Student: What is the target, and where does the binder sit?

Tutor: It is the transcriptional regulatory protein YycF from Myxococcota, possibly just one domain of it. The site spans helices and neighbouring loops, mixing nonpolar side chains with charged and polar ones.

Student: The target sequence is: MVVDPDADSRKRVVELLREAARAARDPGTSAGPGAVAPPTDESHTLAVHEADNGNAAWALVEVVKPDLVVAEILLEGLSGMQLLRRLRERYEADAPAMIFVTTMSNEVDRYWALRNGATAYIIKPFDDEFLRARATKFFEDRDEGGLDLDSNWIAVP

The starting design, a 94-residue minibinder, is: SLSEEIREDVKFLRDLALNLVRLIGPKSERGKRVFKELMREIKKQFGVDPDSEEFPDDKFDPSPPNFDLSEEELVFRLNLYLDGSPNFVDDLLQ

Modelled complex:
Amino acid sequence: MVVDPDADSRKRVVELLREAARAARDPGTSAGPGAVAPPTDESHTLAVHEADNGNAAWALVEVVKPDLVVAEILLEGLSGMQLLRRLRERYEADAPAMIFVTTMSNEVDRYWALRNGATAYIIKPFDDEFLRARATKFFEDRDEGGLDLDSNWIAVP
Amino acid sequence: SLSEEIREDVKFLRDLALNLVRLIGPKSERGKRVFKELMREIKKQFGVDPDSEEFPDDKFDPSPPNFDLSEEELVFRLNLYLDGSPNFVDDLLQ
């Protein structure tokens, strides 16, 4: 699930997640310039759901039960921080992984997010490869049984 | 342990609240009221009393970390980190 009020940022993150899922399926080949459109093989297609505010994202989690949430912190309704904390409290060990992609660059925000169980904290503007690499590792670890998904990543541009 | 993690989270929020109260006046009636209400809300949300004996404000009160944040920035973050209305801390300051 991708949660961001900015449609362009949201679409960019969705594209990077789809590239990462494909790369995790076919390790050893990076998507280069001029990559062909995504394959039509539905058995390995990443299902991506989108929301543009925190309340919609919170409601959607119960229906979709996502494995990964990539969210901005600055959301209408529930903030990304409030969403993270509610997910941990409600789902405990079954909570989706949370990656923040946010304009909030202060060290206290990153500290609080990571302490509250965020998997990664990525500050906008970011290098596409940085998000793609983090997401690829997440999808690879899931395919191997998902036992070591608790790696916290700090991303500073 | 989980209990220790919750206590560290409560301590961090208390330190943010102390930074805010330092700016508005820790000895003022407003500063004392705002601090008390923030500690009450933290206890409500985390189940740990930030003013318990485990967080003593003893005779030697070492200053909490200075986050070098403005009053507005501290209010904004306390509203973001606490589960509640987006204006909760703003309303306390009135």

How should I read the comparisons?

Tutor: All structures and outcomes here come from prediction, so real binding may differ. Each variant makes replacements in the incumbent, the best binder so far, and is compared with it.

Student: What happens with Leu13→Tyr and Leu80→Phe?

Tutor: The variant ranks far lower. In the starting binder, Leu13 rests against target Trp112, while Leu80 touches target Ile73 and Met104. The variant cannot be placed reliably, so its contacts are unknown. Larger rings may crowd these spots, but neither replacement can be singled out.

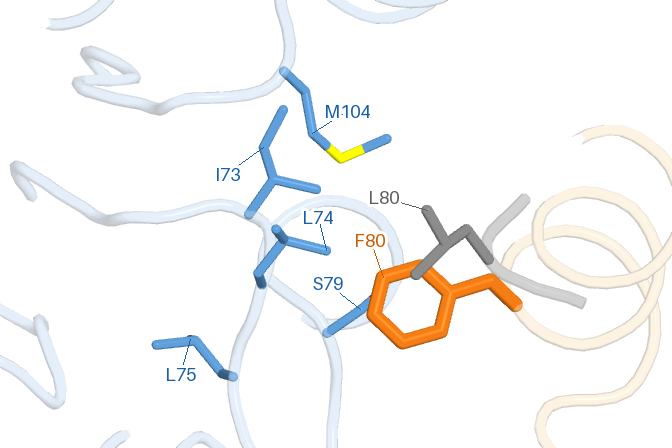
Leu80→Phe near target Ile73, Leu74, Ser79 and Met104, with the old side chain gray, the new one orange and target residues blue. The close-ups each come from a single predicted structure, whose polar contacts are dashed; a bond that most other predictions lack is treated as absent in the text.

Student: And Asp9→Met with Tyr81→Ile?

Tutor: Predicted binding is reduced. Met9 gives up aspartate's salt bridge to target Arg115 and contact with Trp112, meeting Arg85 and Asn116 instead. Ile81 still touches target Met81 and Trp112, but loses tyrosine's hydrogen bonds to Val108 and Asp109. Either loss could contribute.

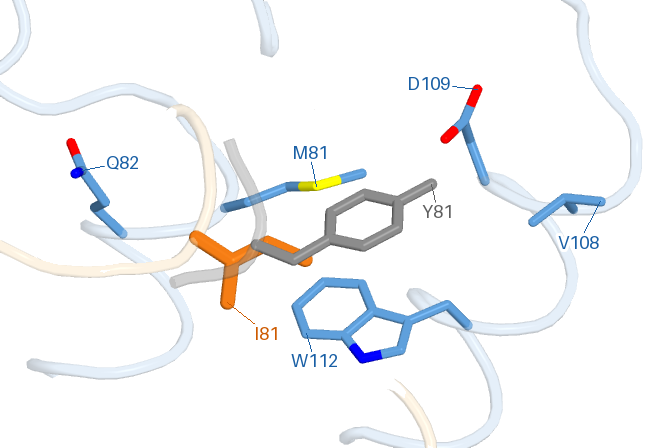
Tyr81→Ile with target Met81, Val108, Asp109 and Trp112.

Student: What about Asp9→Asn alone?

Tutor: It ranks far higher and becomes the incumbent. This position in the binder's first helix stays against target Trp112, but trades the Arg115 salt bridge for a hydrogen bond to Asn116. Asparagine is about the size of aspartate, yet is neutral and can donate hydrogen bonds, which may suit a spot beside an aromatic ring and another amide.

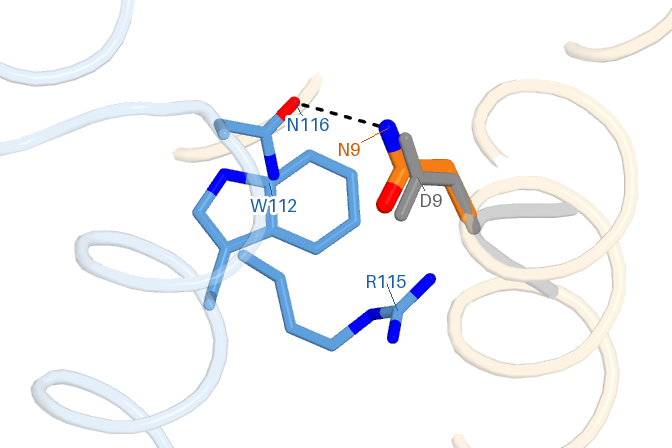
Asp9→Asn with target Trp112, Arg115 and Asn116.

Student: How does Asn9→Glu compare?

Tutor: It scores far below the incumbent. Asn9 touches target Trp112 and bonds to Asn116, whereas glutamate leaves the complex too uncertain to describe. Restoring the negative charge on a longer side chain seems a poor fit, even with target Arg115 nearby.

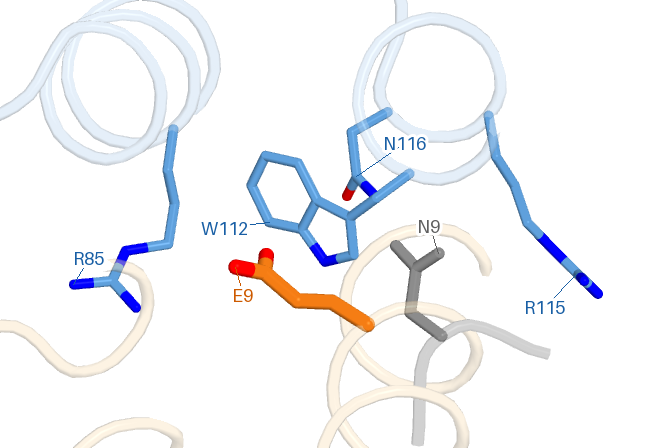
Asn9→Glu with target Arg85, Trp112, Arg115 and Asn116.

Student: Suppose we combine Tyr81→Phe and Leu82→Val.

Tutor: The predicted effect is strongly negative. Phe81 keeps the ring contacts with target Met81, Val108 and Trp112, but without a hydroxyl it loses the hydrogen bonds to Val108 and Asp109. In the following binder loop, Val82 loses leucine's backbone bond to target Gln82 and only grazes Arg85. Both changes remove polar contacts, so their shares are unclear.

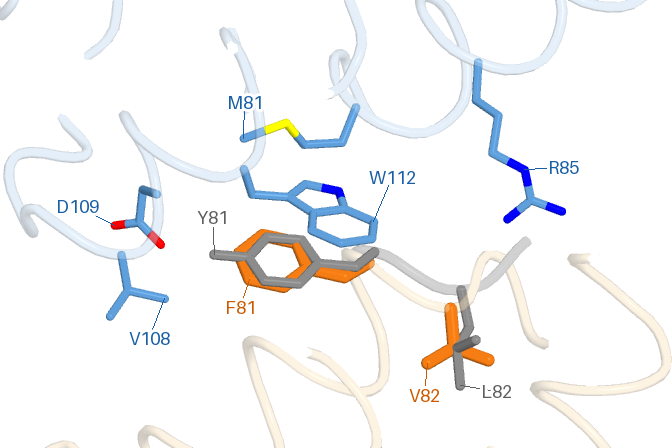
Tyr81→Phe and Leu82→Val with target Met81, Arg85, Val108, Asp109 and Trp112.

Student: What do Leu13→Ile and Gln45→Leu do?

Tutor: Predicted binding is essentially unchanged. Ile13 meets target Trp112 as leucine does. In the second helix, Leu45 loses glutamine's side-chain hydrogen bond to target Arg85 but keeps the backbone bond and the packing. That side-chain bond appears dispensable in this pairing.

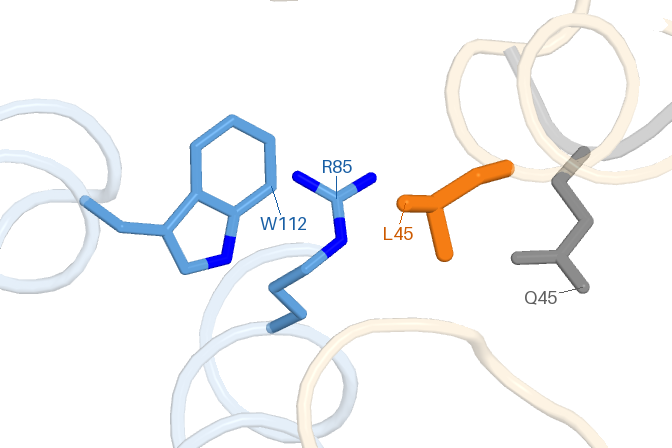
Gln45→Leu with target Arg85 and Trp112.

Student: And Leu69→Gln?

Tutor: This variant is predicted to bind more weakly. Leu69, in a binder loop, only brushes target Asn106 and Val108, and glutamine brushes just Val108. Such faint contacts hardly explain the result; perhaps leucine helps hold the loop in shape.

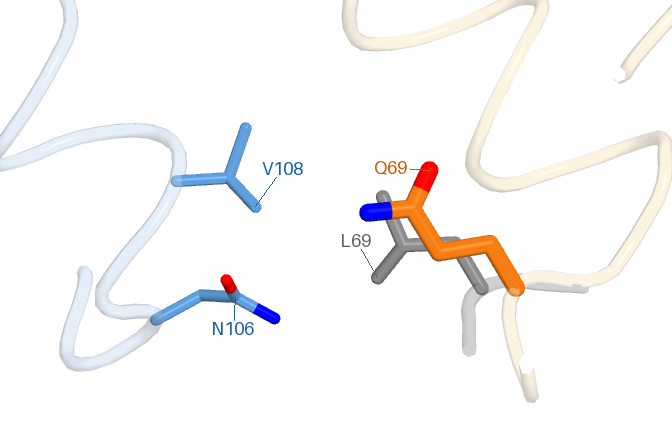
Leu69→Gln with target Asn106 and Val108.

Student: What comes of Ser52→Asp with Phe76→Leu?

Tutor: The pair ranks higher, and both replacements enter the incumbent. Binder loop position 52 has no lasting target contact either way. In the third helix, Leu76 keeps phenylalanine's contact with target Met104 but lets go of Leu74. Binder Arg77 now reaches Met104, and binder Leu80 shifts from target Ile73 and Met81 to Leu74. The smaller side chain may let this helix settle differently, though Asp52 could also contribute.

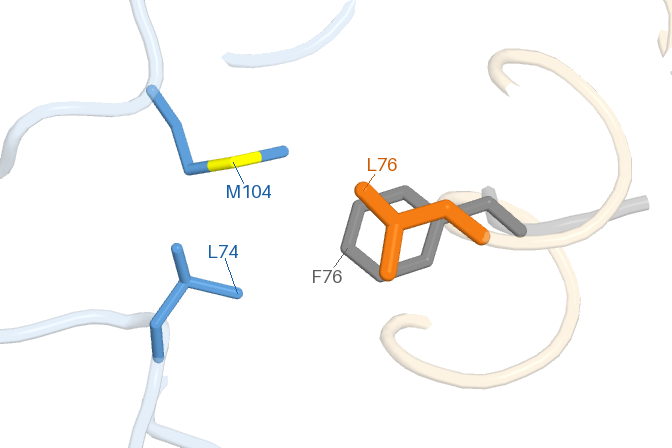
Phe76→Leu with target Leu74 and Met104.

Student: How does Asn9→Tyr fare?

Tutor: It ranks lower. In this incumbent, Asn9 hydrogen-bonds to both target Arg115 and Asn116. Tyrosine lies against Trp112 and Arg115 and bonds to the Arg115 backbone, but loses Asn116, while binder Glu5 loses its backbone bond to Arg115. The bulky ring seems a poor substitute for the amide.

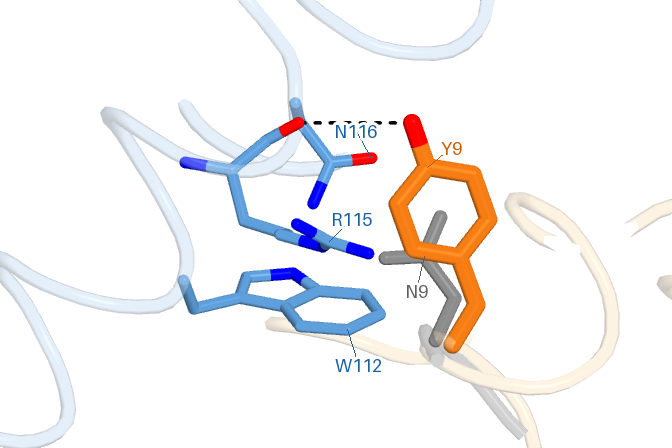
Asn9→Tyr with target Trp112, Arg115 and Asn116.

Student: And Asn9→Gln together with Phe67→Tyr?

Tutor: The variant scores level with the incumbent. Gln9 retains target Trp112 and the bond to Asn116, now leaning on Arg115 instead of bonding to it. Tyr67, in a loop, touches target Val108 as phenylalanine does. Since glutamine is about as long as glutamate, the contrast hints that charge matters more than length at position 9.

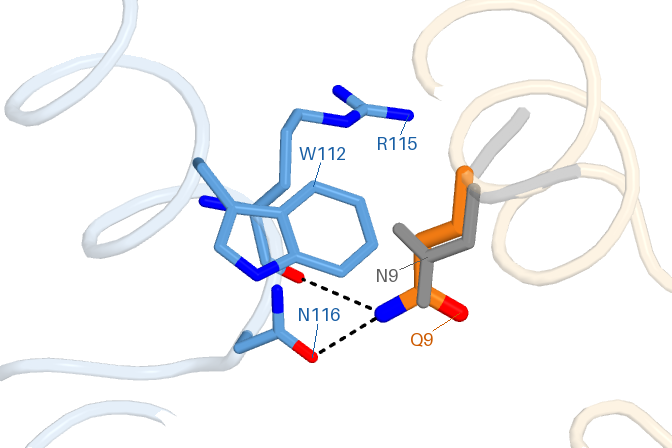
Asn9→Gln with target Trp112, Arg115 and Asn116.

Student: What about Glu8→Gln and Leu82→Tyr?

Tutor: Predicted binding is greatly reduced. Gln8 still lies against target Arg115, and Tyr82 keeps the backbone bond to target Gln82. Binder Phe46 loses touch with target Trp112, but the contacts otherwise offer little explanation for so large a drop.

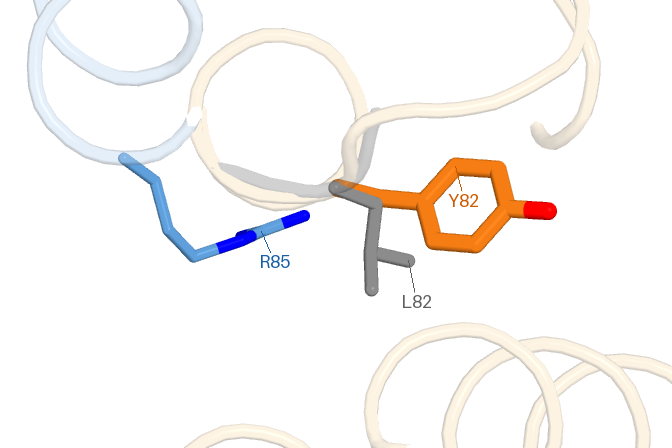
Leu82→Tyr with target Arg85.

Student: What does Glu8→Lys do by itself?

Tutor: It ranks about the same. Lysine lies against target Arg115 as glutamate does, despite bringing like charges together. Position 8 thus seems tolerant of charge, which casts suspicion on Tyr82 in the previous variant without isolating it.

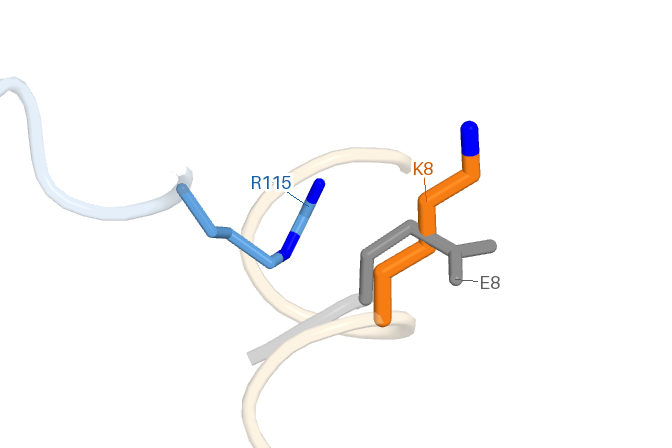
Glu8→Lys with target Arg115.

Student: And Phe46→Trp with Tyr81→Ala?

Tutor: That combination scores far below the incumbent. Trp46 preserves phenylalanine's contacts with target Arg85 and Trp112. Ala81 only skims those residues, giving up tyrosine's contact with target Met81 and its bonds to Val108 and Asp109. Binder Asn9 also loses its bond to target Asn116. Removing the tyrosine is the likelier cause, though the larger Trp46 may share responsibility.

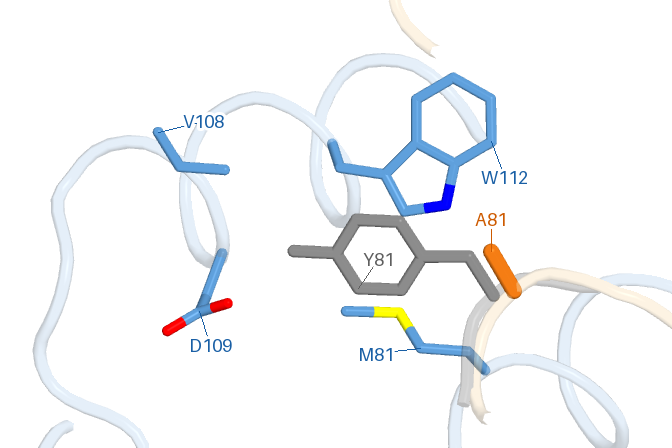
Tyr81→Ala with target Met81, Val108, Asp109 and Trp112.

Student: How about Phe12→Leu and Leu13→Val?

Tutor: The predicted effect is negative. Leu12 still meets target Val108, Tyr111 and Trp112, and Val13 still meets Trp112, but binder Asn9 loses its bond to target Arg115. Shrinking both neighbours may loosen the first helix's fit, although the contacts alone do not settle it.

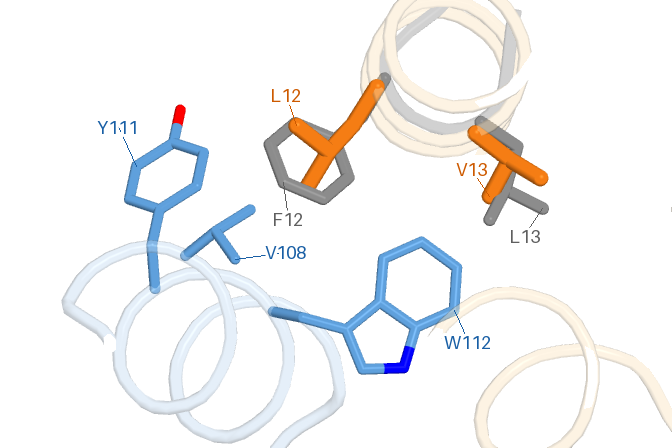
Phe12→Leu and Leu13→Val with target Val108, Tyr111 and Trp112.

Student: What happens with Leu80→Ile?

Tutor: Predicted binding is about unchanged. Isoleucine keeps the backbone bond to target Ser79 and the contacts with Ser79 and Met104. It loses target Leu74, and binder Leu76 loses Met104, yet a similarly sized nonpolar side chain seems sufficient.

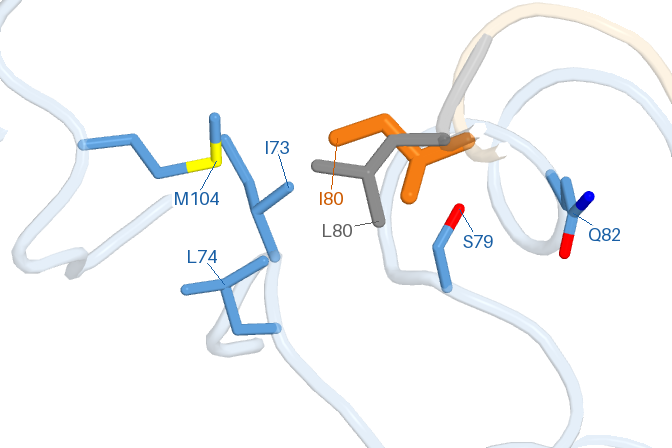
Leu80→Ile with target Ile73, Leu74, Ser79, Gln82 and Met104.

Student: And Asn9→Glu combined with Tyr81→Asp?

Tutor: It ranks far lower. No dependable arrangement emerges to compare with Asn9's bonds to target Arg115 and Asn116, or Tyr81's to Val108 and Asp109. Asp81 could be repelled by target Asp109, but Glu9 alone already gives a large drop, so this says little about position 81.

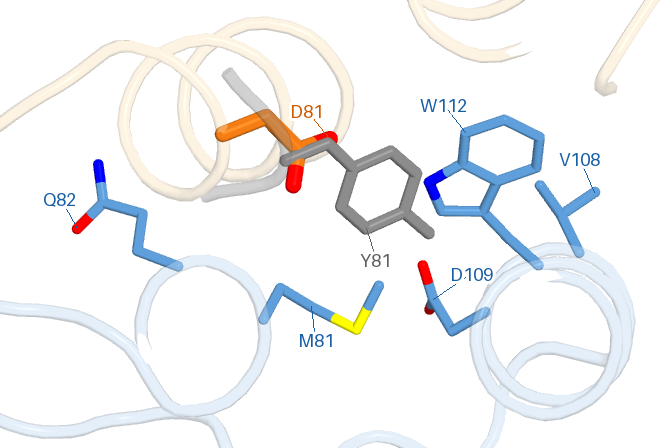
Tyr81→Asp with target Met81, Gln82, Val108, Asp109 and Trp112.

Student: What about Phe12→Val alone?

Tutor: It scores on a par with the incumbent. Valine keeps target Tyr111 and Trp112 but no longer reaches Val108. Binder Glu5 and Asn9 lose their bonds to target Arg115, while binder Glu8 gains one to Tyr111 and the Phe67 backbone gains one to Asn106. These shifts may balance out. A ring appears optional here, so the earlier paired drop may owe more to Val13.

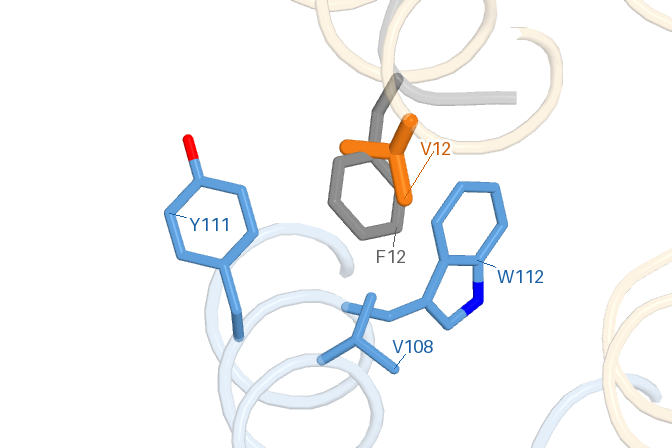
Phe12→Val with target Val108, Tyr111 and Trp112.

Student: And Glu5→Gln?

Tutor: The predicted effect is neutral. Glu5, early in the first helix, makes a backbone hydrogen bond with target Arg115, whereas Gln5 hardly meets that residue. Neither the bond nor the charge seems important.

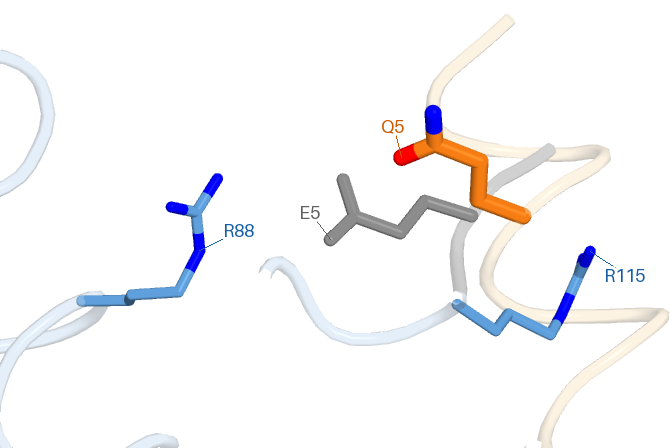
Glu5→Gln with target Arg88 and Arg115.

Student: Which design comes out best overall?

Tutor: The one carrying Asp9→Asn, Ser52→Asp and Phe76→Leu. It ranks far higher than the start, and its interface is predicted with confidence.

Its sequence is: SLSEEIRENVKFLRDLALNLVRLIGPKSERGKRVFKELMREIKKQFGVDPDDEEFPDDKFDPSPPNFDLSEEELVLRLNLYLDGSPNFVDDLLQ

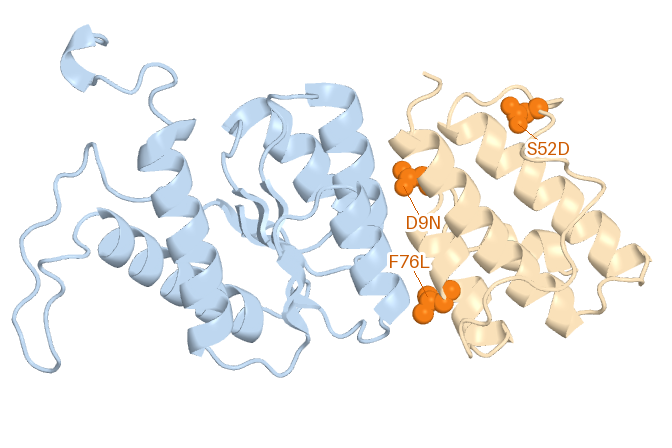
The whole final complex, with the target pale blue, the binder pale orange and side chains that differ from the start as orange spheres.

Student: So what does this target want from a binder?

Tutor: The predictions favor surrounding target Trp112 with binder positions 9, 12, 13, 46 and 81. The clearest preference is a neutral amide at 9, especially asparagine, that can hydrogen-bond to target Asn116. Acidic residues or tyrosine there rank lower.

They also favor keeping binder Tyr81, with its ring against target Met81 and Trp112 and its hydrogen bonds to Val108 and Asp109. Every variant replacing it ranks lower, though each carries another change. Leucine is the safer choice at 82, with the same caveat, and at 69.

Medium-sized nonpolar side chains suit binder positions 76 and 80, beside target Met104, and position 13. Avoid enlarging 13 and 80 together, or shrinking 12 and 13 together. The binder's Arg77 and Asp83 form salt bridges with target Asp109 and Arg86, but their value is untested. Positions 5 and 8 appear tolerant, and the predictions give no reason to insist on a negative charge facing target Arg115.